The starting design is a 76-residue helical minibinder directed at a bacterial molybdopterin synthase sulfur carrier subunit. All structures here, and all calls on whether a substitution helps binding, are computed rather than measured.

Target sequence: MKVLYFAEIKDILQKAQEDIVLEQALTVQQFEDLLFERYPQINNKKFQVAVNEEFVQKSDFIQPNDTVALIPPVSGG

Starting design: MSPVERAIRVADRWNRRYGPLSEEVVRSLVRLAEQYAERPGISPYDLFREIARELSGADAEAVLLHAFMELKRALQ

Structure prediction before any mutation:
Amino acid sequence: MKVLYFAEIKDILQKAQEDIVLEQALTVQQFEDLLFERYPQINNKKFQVAVNEEFVQKSDFIQPNDTVALIPPVSGG
Amino acid sequence: MSPVERAIRVADRWNRRYGPLSEEVVRSLVRLAEQYAERPGISPYDLFREIARELSGADAEAVLLHAFMELKRALQ
């Protein structure tokens, strides 16, 4: 799995991407839980998840070879 | 509809929903639309990062990324 970081998430983590080895598919929720455990500094940040350039819901699956992007929300004001 | 016209339409829809986009974001969205159409096979994220490098900050980057995702769907 390749993970891409943008905007404030990229700035907080000081990296634009990383590879994470998965042995099996995860749900989006499981992926977020894993990410929050690895990077506590973003656990209070909001973002949307896109898998292979498509926005997904928390019950959708991520496959071991997918590309996953964390897309910070736009502020309303 | 040309890539540029599609970018302008996306920007117009955004302006009505959320308020006016900055000049730098609109300019960058137009460049994204043109180059994405001209460079088949380029990763949209790689292209985005090339063009977003010139943006003023993370807020502008997030806005541009959301607008580009909408544009990319319209170009396909």

Residues belong to the binder unless marked as the target's. Helices 3 and 4 form most of the interface. Y45, F48, R49 and L65 gather around target F6, while E61 hydrogen-bonds to the backbone of target A7 and forms a salt bridge with target K10. L65, H66 and M69 cover target I71, and W14, V63 and H66 meet target V74. K72 pairs with target E53. This design is the first lead.

## Step 1

Comment on Y45->I/H66->R/A67->V/A74->L: seems not to matter for predicted binding. Isoleucine keeps the tyrosine's contacts with target L4 and F6 but misses target E53 and A69. R66 preserves the histidine's contacts and adds a hydrogen bond to target Q48, so gains and losses may cancel. Positions 67 and 74 stay off the interface. The lead is unchanged.

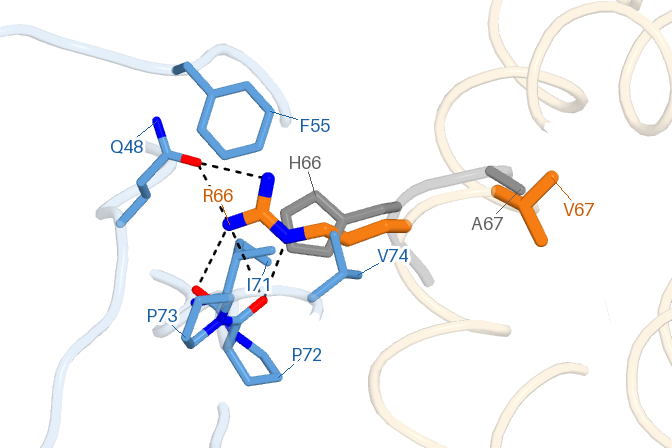
H66->R and A67->V near target Q48, I71 and V74, with old side chains gray, new ones orange and target residues blue. Throughout, dashed lines are the polar contacts of just the one model drawn; some don't hold up in repeat predictions, and the text doesn't count them.

## Step 2

With A62->E in place, the binder is predicted to hold the target more loosely. Alanine only grazes the target, whereas glutamate lies against target P72 and P73 and hydrogen-bonds to target S75. However, V63 loses target V74 and M69 loses target E53, which may outweigh the new contacts. A62 stays.

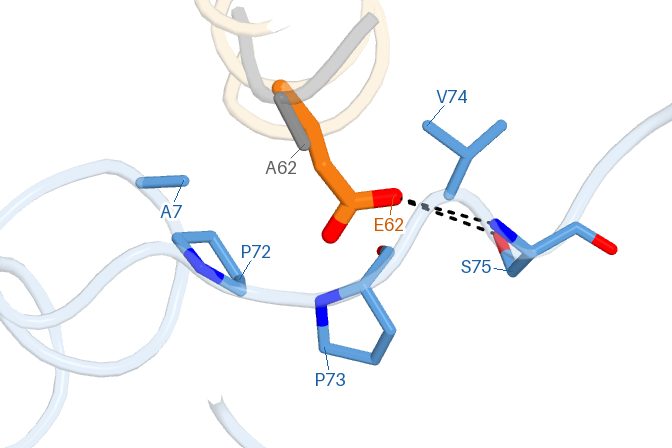
A62->E beside target A7 and the target loop from P72 to S75.

## Step 3

In this binder, W14->Y/Y45->S/H66->R/K72->R reduces computed binding. Y14 only skims target V74, and serine gives up nearly all the surface that Y45 covers. R66 again reaches target Q48, and R72 keeps the salt bridge to target E53. Lost aromatic packing is a plausible cause, and the set is dropped.

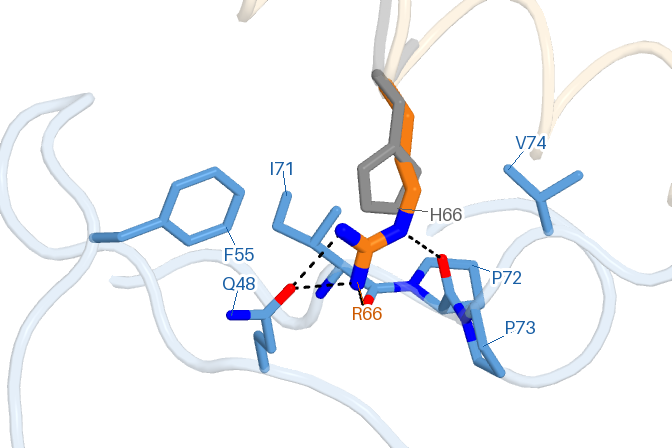
H66->R with target Q48, F55 and I71 to V74.

## Step 4

After P44->H/R49->S/A62->I/K72->H, the predicted affinity is lower. Serine loses the arginine's contact with target F6 and its hydrogen bonds to target Y5, A16 and Q17. Both histidines hydrogen-bond to target E53, but the salt bridge is gone. I62 settles against target A7, P72 and V74 while V63 loses its contact, as in step 2. The starting design remains the current lead.

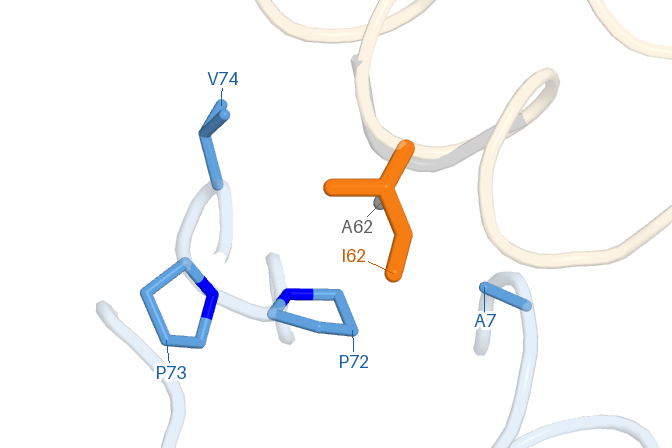
A62->I among target A7, P72, P73 and V74.

## Step 5

Comment on W14->L/A58->K/V63->A/L65->D: seems to hurt predicted binding badly. The variant cannot be placed reliably on the target, so only the old contacts can be read. L65 lies against target F6 and I71, where a buried carboxylate would probably be costly, and two side chains touching target V74 also shrink. None of this is kept.

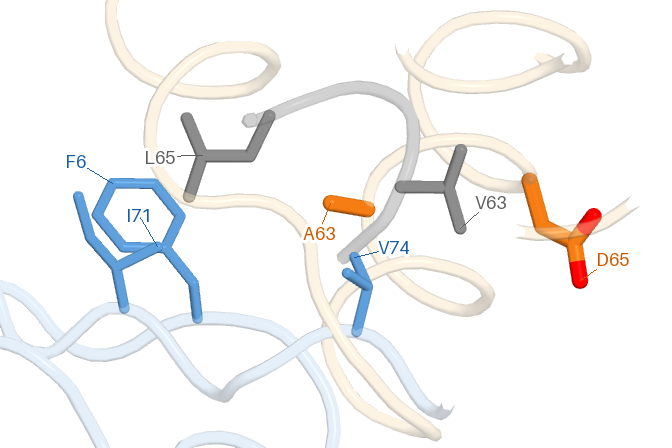
L65->D and V63->A laid onto the earlier design's pose, with target F6, I71 and V74.

## Step 6

Once F48->E/A58->G/E61->S/L65->I is introduced, the binder is expected to bind far more loosely, and its position becomes uncertain. In the current lead, F48 and L65 touch target F6, while A58 and E61 meet target A7. A charge replacing the aromatic ring, or a serine unable to form the salt bridge to target K10, could each be responsible. The lead stands.

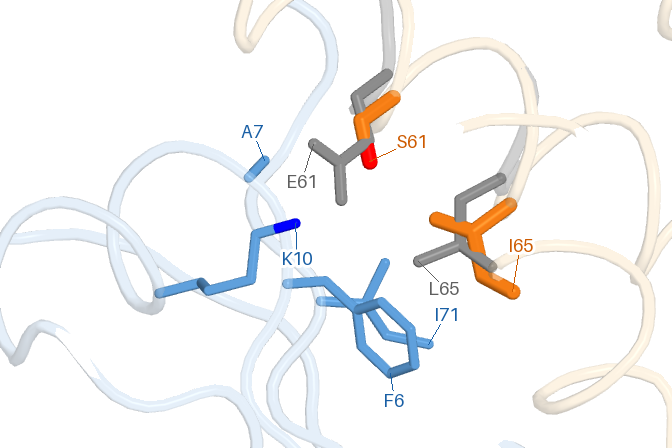
E61->S and L65->I with target F6, A7, K10 and I71.

## Step 7

In this binder, A33->G/Y45->I/R49->D/M69->T sharply reduces modelled binding, leaving no dependable bound structure. Y45->I is tolerated within step 1, which points tentatively to the others. Aspartate brings a short acidic side chain toward target F6, threonine lacks methionine's reach toward target F55 and I71, and glycine may loosen helix 2. The variant is set aside.

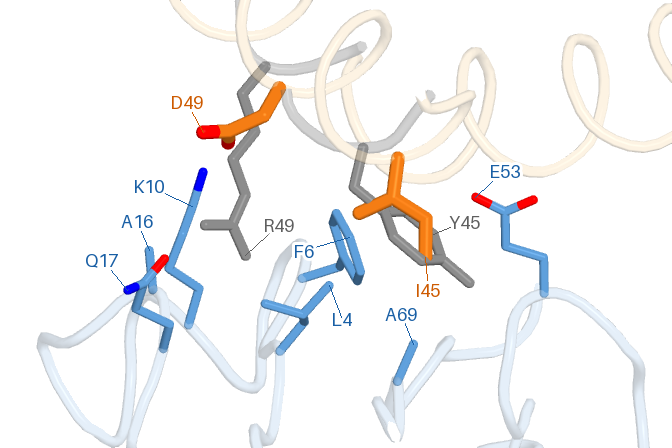
Y45->I and R49->D with target L4, F6, A16 and E53.

## Step 8

After Y45->F/F48->H/A58->G/E61->Q, the computed affinity is much lower. The new contacts cannot be assigned with confidence. Histidine is a more polar partner for target F6, glycine removes the methyl group beside target A7, and glutamine has no charge to offer target K10. Any of these may contribute, and the lead is unchanged.

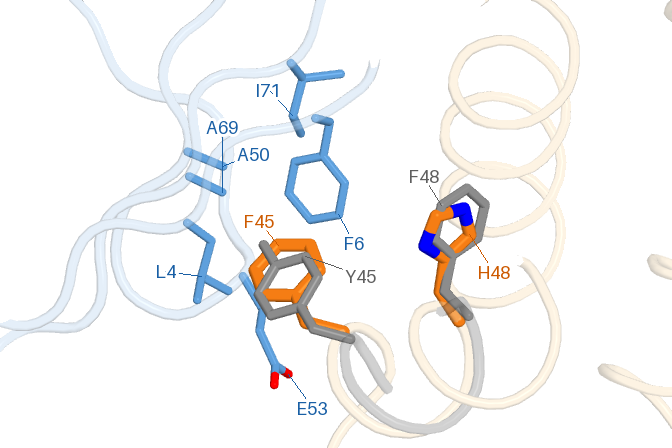
Y45->F and F48->H with target L4, F6, E53 and I71.

## Step 9

Comment on I8->R/R49->F/A67->L/K72->R: seems to help predicted binding. F49 gives up the arginine's hydrogen bonds and lays its ring against target F6, K10 and A16, suggesting that nonpolar coverage serves well here. R72 maintains the salt bridge to target E53, while R8 and L67 make no lasting target contact. P44 and M69 lose target E53, and V63 eases away from target V74. No substitution can be credited alone, and all four pass into the current lead.

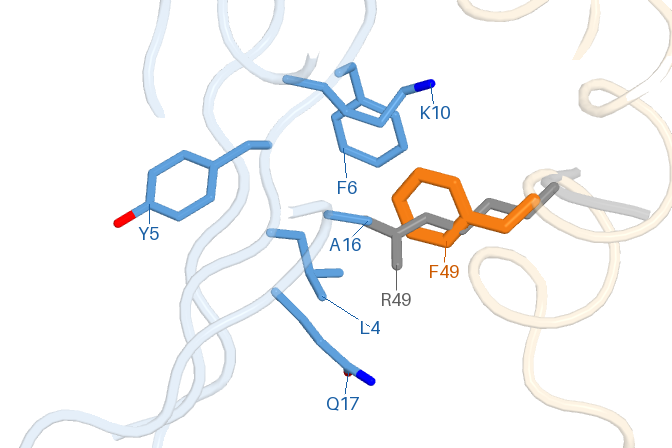
R49->F with target Y5, F6, K10, A16 and Q17.

## Step 10

With E61->Y in place, the binder is predicted to bind far more loosely and finds no reliable placement. This single substitution isolates position 61. Glutamate both accepts a backbone hydrogen bond from target A7 and pairs with target K10, a double role that a bulky neutral ring probably cannot fill. E61 stays.

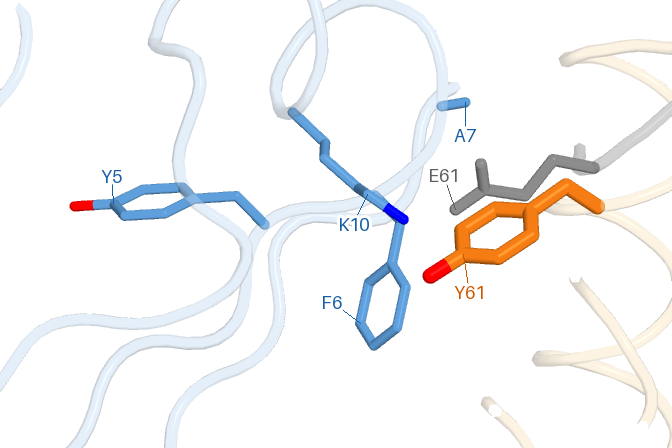
E61->Y with target Y5, F6, A7 and K10.

## Step 11

In this binder, Y45->I/D46->E/E50->Q/H66->R greatly reduces predicted binding, and the bound arrangement is unresolved. In the current lead, Y45 touches target L4, F6 and E53, and H66 engages target I71, P72 and V74. Yet both substitutions are tolerated within step 1, and D46 and E50 have no regular target partner, so the contacts do not explain the drop. The set is discarded.

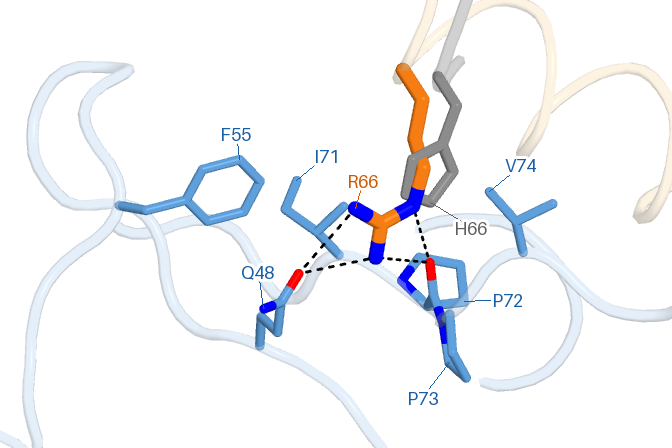
H66->R beside target Q48, I71, P72 and V74.

## Step 12

After V63->T, the modelled affinity is about the same. Valine only brushes target V74 in the current lead, and the similarly shaped threonine does likewise, so the added hydroxyl probably costs little. V63 is retained.

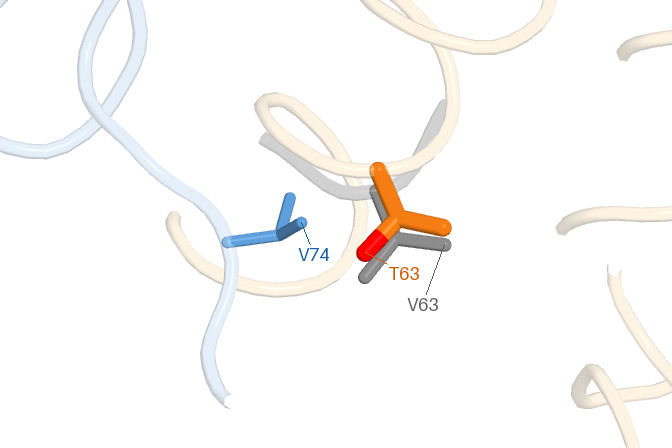
V63->T next to target V74.

## Step 13

Comment on V30->L: seems to help computed binding. Position 30 is in helix 2, and neither side chain makes lasting contact with the target. Leucine may improve the binder's internal packing or helix stability, though the interface contacts offer no explanation. L30 joins the current lead.

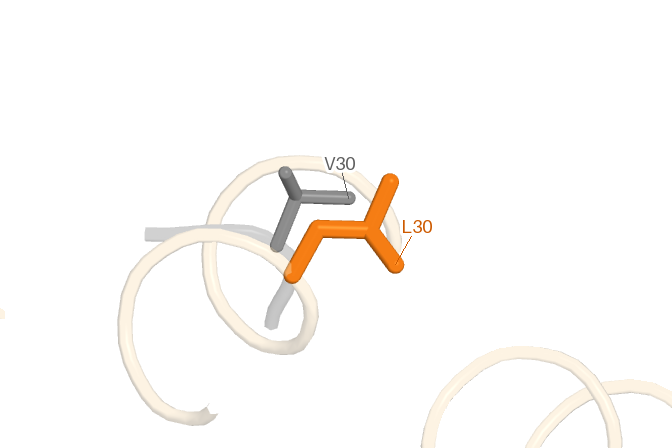
V30->L, with no target residue close enough to be drawn.

## Step 14

Once S28->A/Y36->F/A37->S/S43->E is introduced, the binder is predicted to bind much more tightly. The first three positions lie in helix 2 and the last in a loop, and none engages the target steadily before or after. Elsewhere, M69 regains target E53 and leaves target I71, and F49 leaves target K10. An indirect effect through the binder's fold is plausible, but cannot be assigned to one substitution. This variant becomes the current lead.

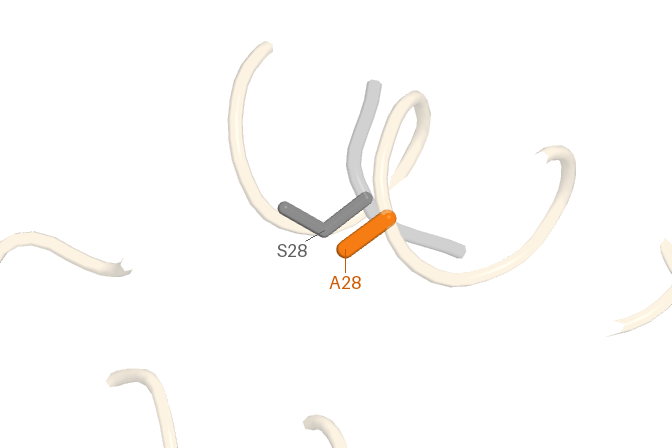
S28->A, with no target residue within drawing range.

## Step 15

In this binder, Y45->F/F48->Y/F49->K/E61->D strongly reduces predicted binding. Most contacts survive: Y48 and K49 still touch target F6, and D61 keeps its links to target A7 and K10. F45 loses target T67, K49 trades packing against target A16 for a backbone hydrogen bond, and E43 comes near the like-charged target E53. Repulsion and poorer packing may contribute, but explain so large a fall only partly. The lead stands.

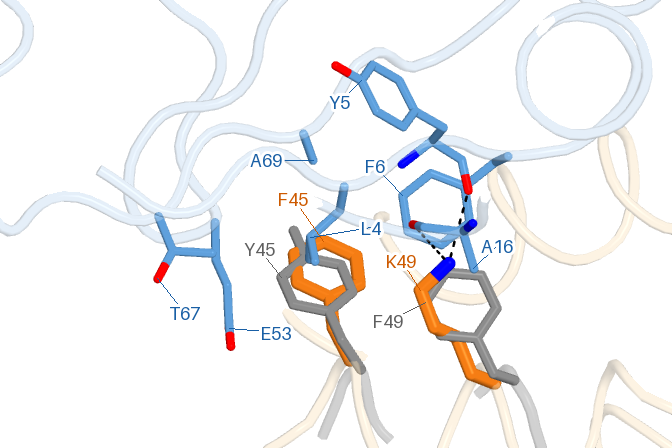
Y45->F and F49->K with target F6, A16, E53 and T67.

## Step 16

After F49->Y/A58->L/E61->N/A62->L, the expected affinity is far lower, with no trustworthy model of the complex. Asparagine removes the charge facing target K10, the leucines may crowd target A7 where alanines fit, and tyrosine adds a hydroxyl to the ring facing target F6 and A16. Nothing is carried forward.

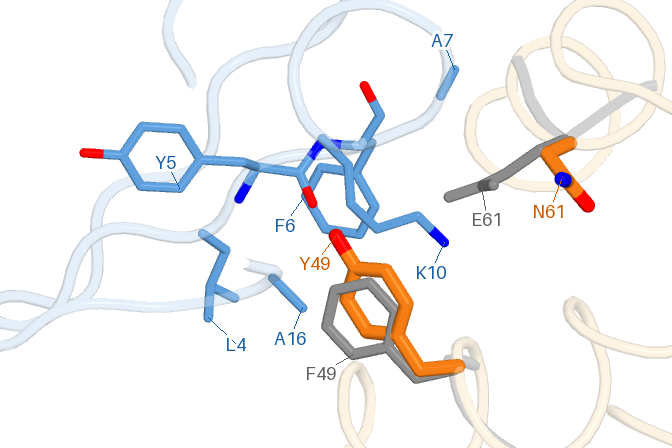
F49->Y and E61->N laid onto the earlier design's pose, with target F6, A7, K10 and A16.

## Step 17

Comment on F48->Y/F49->R/D59->L/A62->F: seems to hurt modelled binding severely. Where the variant sits is unclear. In the current lead, D59 hydrogen-bonds to target S75, which a leucine side chain cannot do. F62 may be too large beside the target's P72 to V74 loop, and two partners of target F6 become more polar. The lead is unchanged.

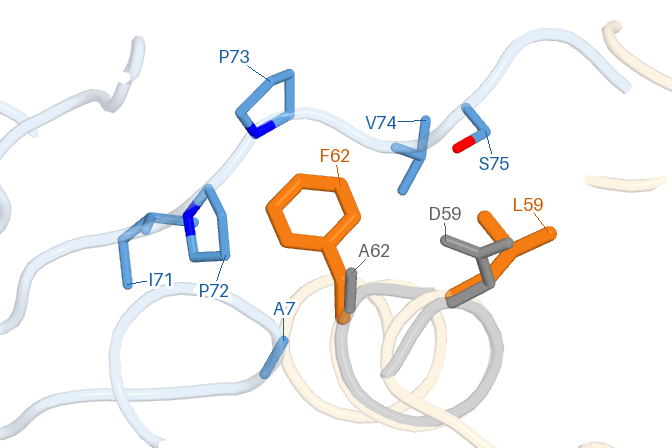
A62->F and D59->L laid onto the earlier design's pose, with target A7 and I71 to S75.

## Step 18

With R72->P in place, the binder is computed to hold the target far more loosely. Proline loses both the packing and the salt bridge with target E53, and the binder's acidic E43 now lies close to that residue. Proline may also distort helix 4, so charge need not be the whole cause. R72 stays.

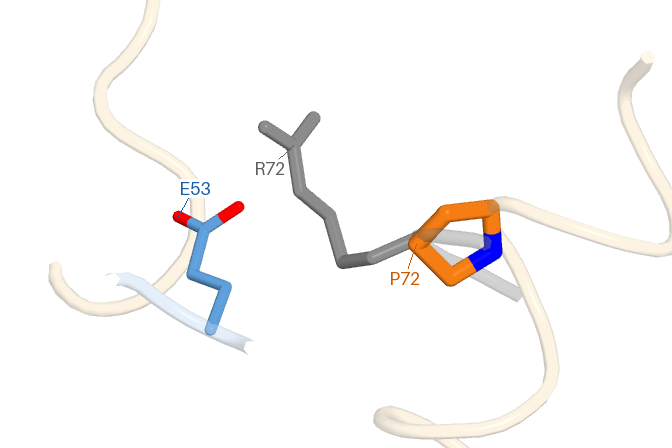
R72->P with target E53.

## Final design

The best design overall is the lead from step 14. It carries I8->R/S28->A/V30->L/Y36->F/A37->S/S43->E/R49->F/A67->L/K72->R, has a confidently modelled interface, and is predicted to bind far better than the start.

Final sequence: MSPVERARRVADRWNRRYGPLSEEVVRALLRLAEQFSERPGIEPYDLFFEIARELSGADAEAVLLHLFMELRRALQ

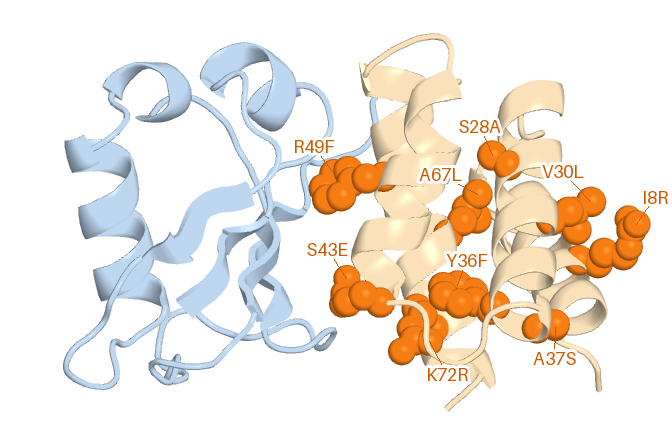
The whole final complex, with the target pale blue, the binder pale orange and side chains that differ from the start as orange spheres.

The predictions favor a largely nonpolar cluster around target F6, with aromatic rings at 45, 48 and 49 and leucine at 65, although these positions are only varied alongside others. W14, V63, H66 and M69 extend the coverage over target V74, I71 and F55, and D59 adds a hydrogen bond to target S75. Single substitutions support two charged anchors: glutamate at 61 for target A7 and K10, and a basic, helix-compatible residue at 72 for target E53. Positions away from the interface also deserve attention, since the largest predicted gain comes from helix 2 and the following loop.

The predictions lean toward keeping alanine at 58 and 62. They argue against acidic or small polar residues in the cluster around target F6, against removing the charge at 61, and against proline at 72.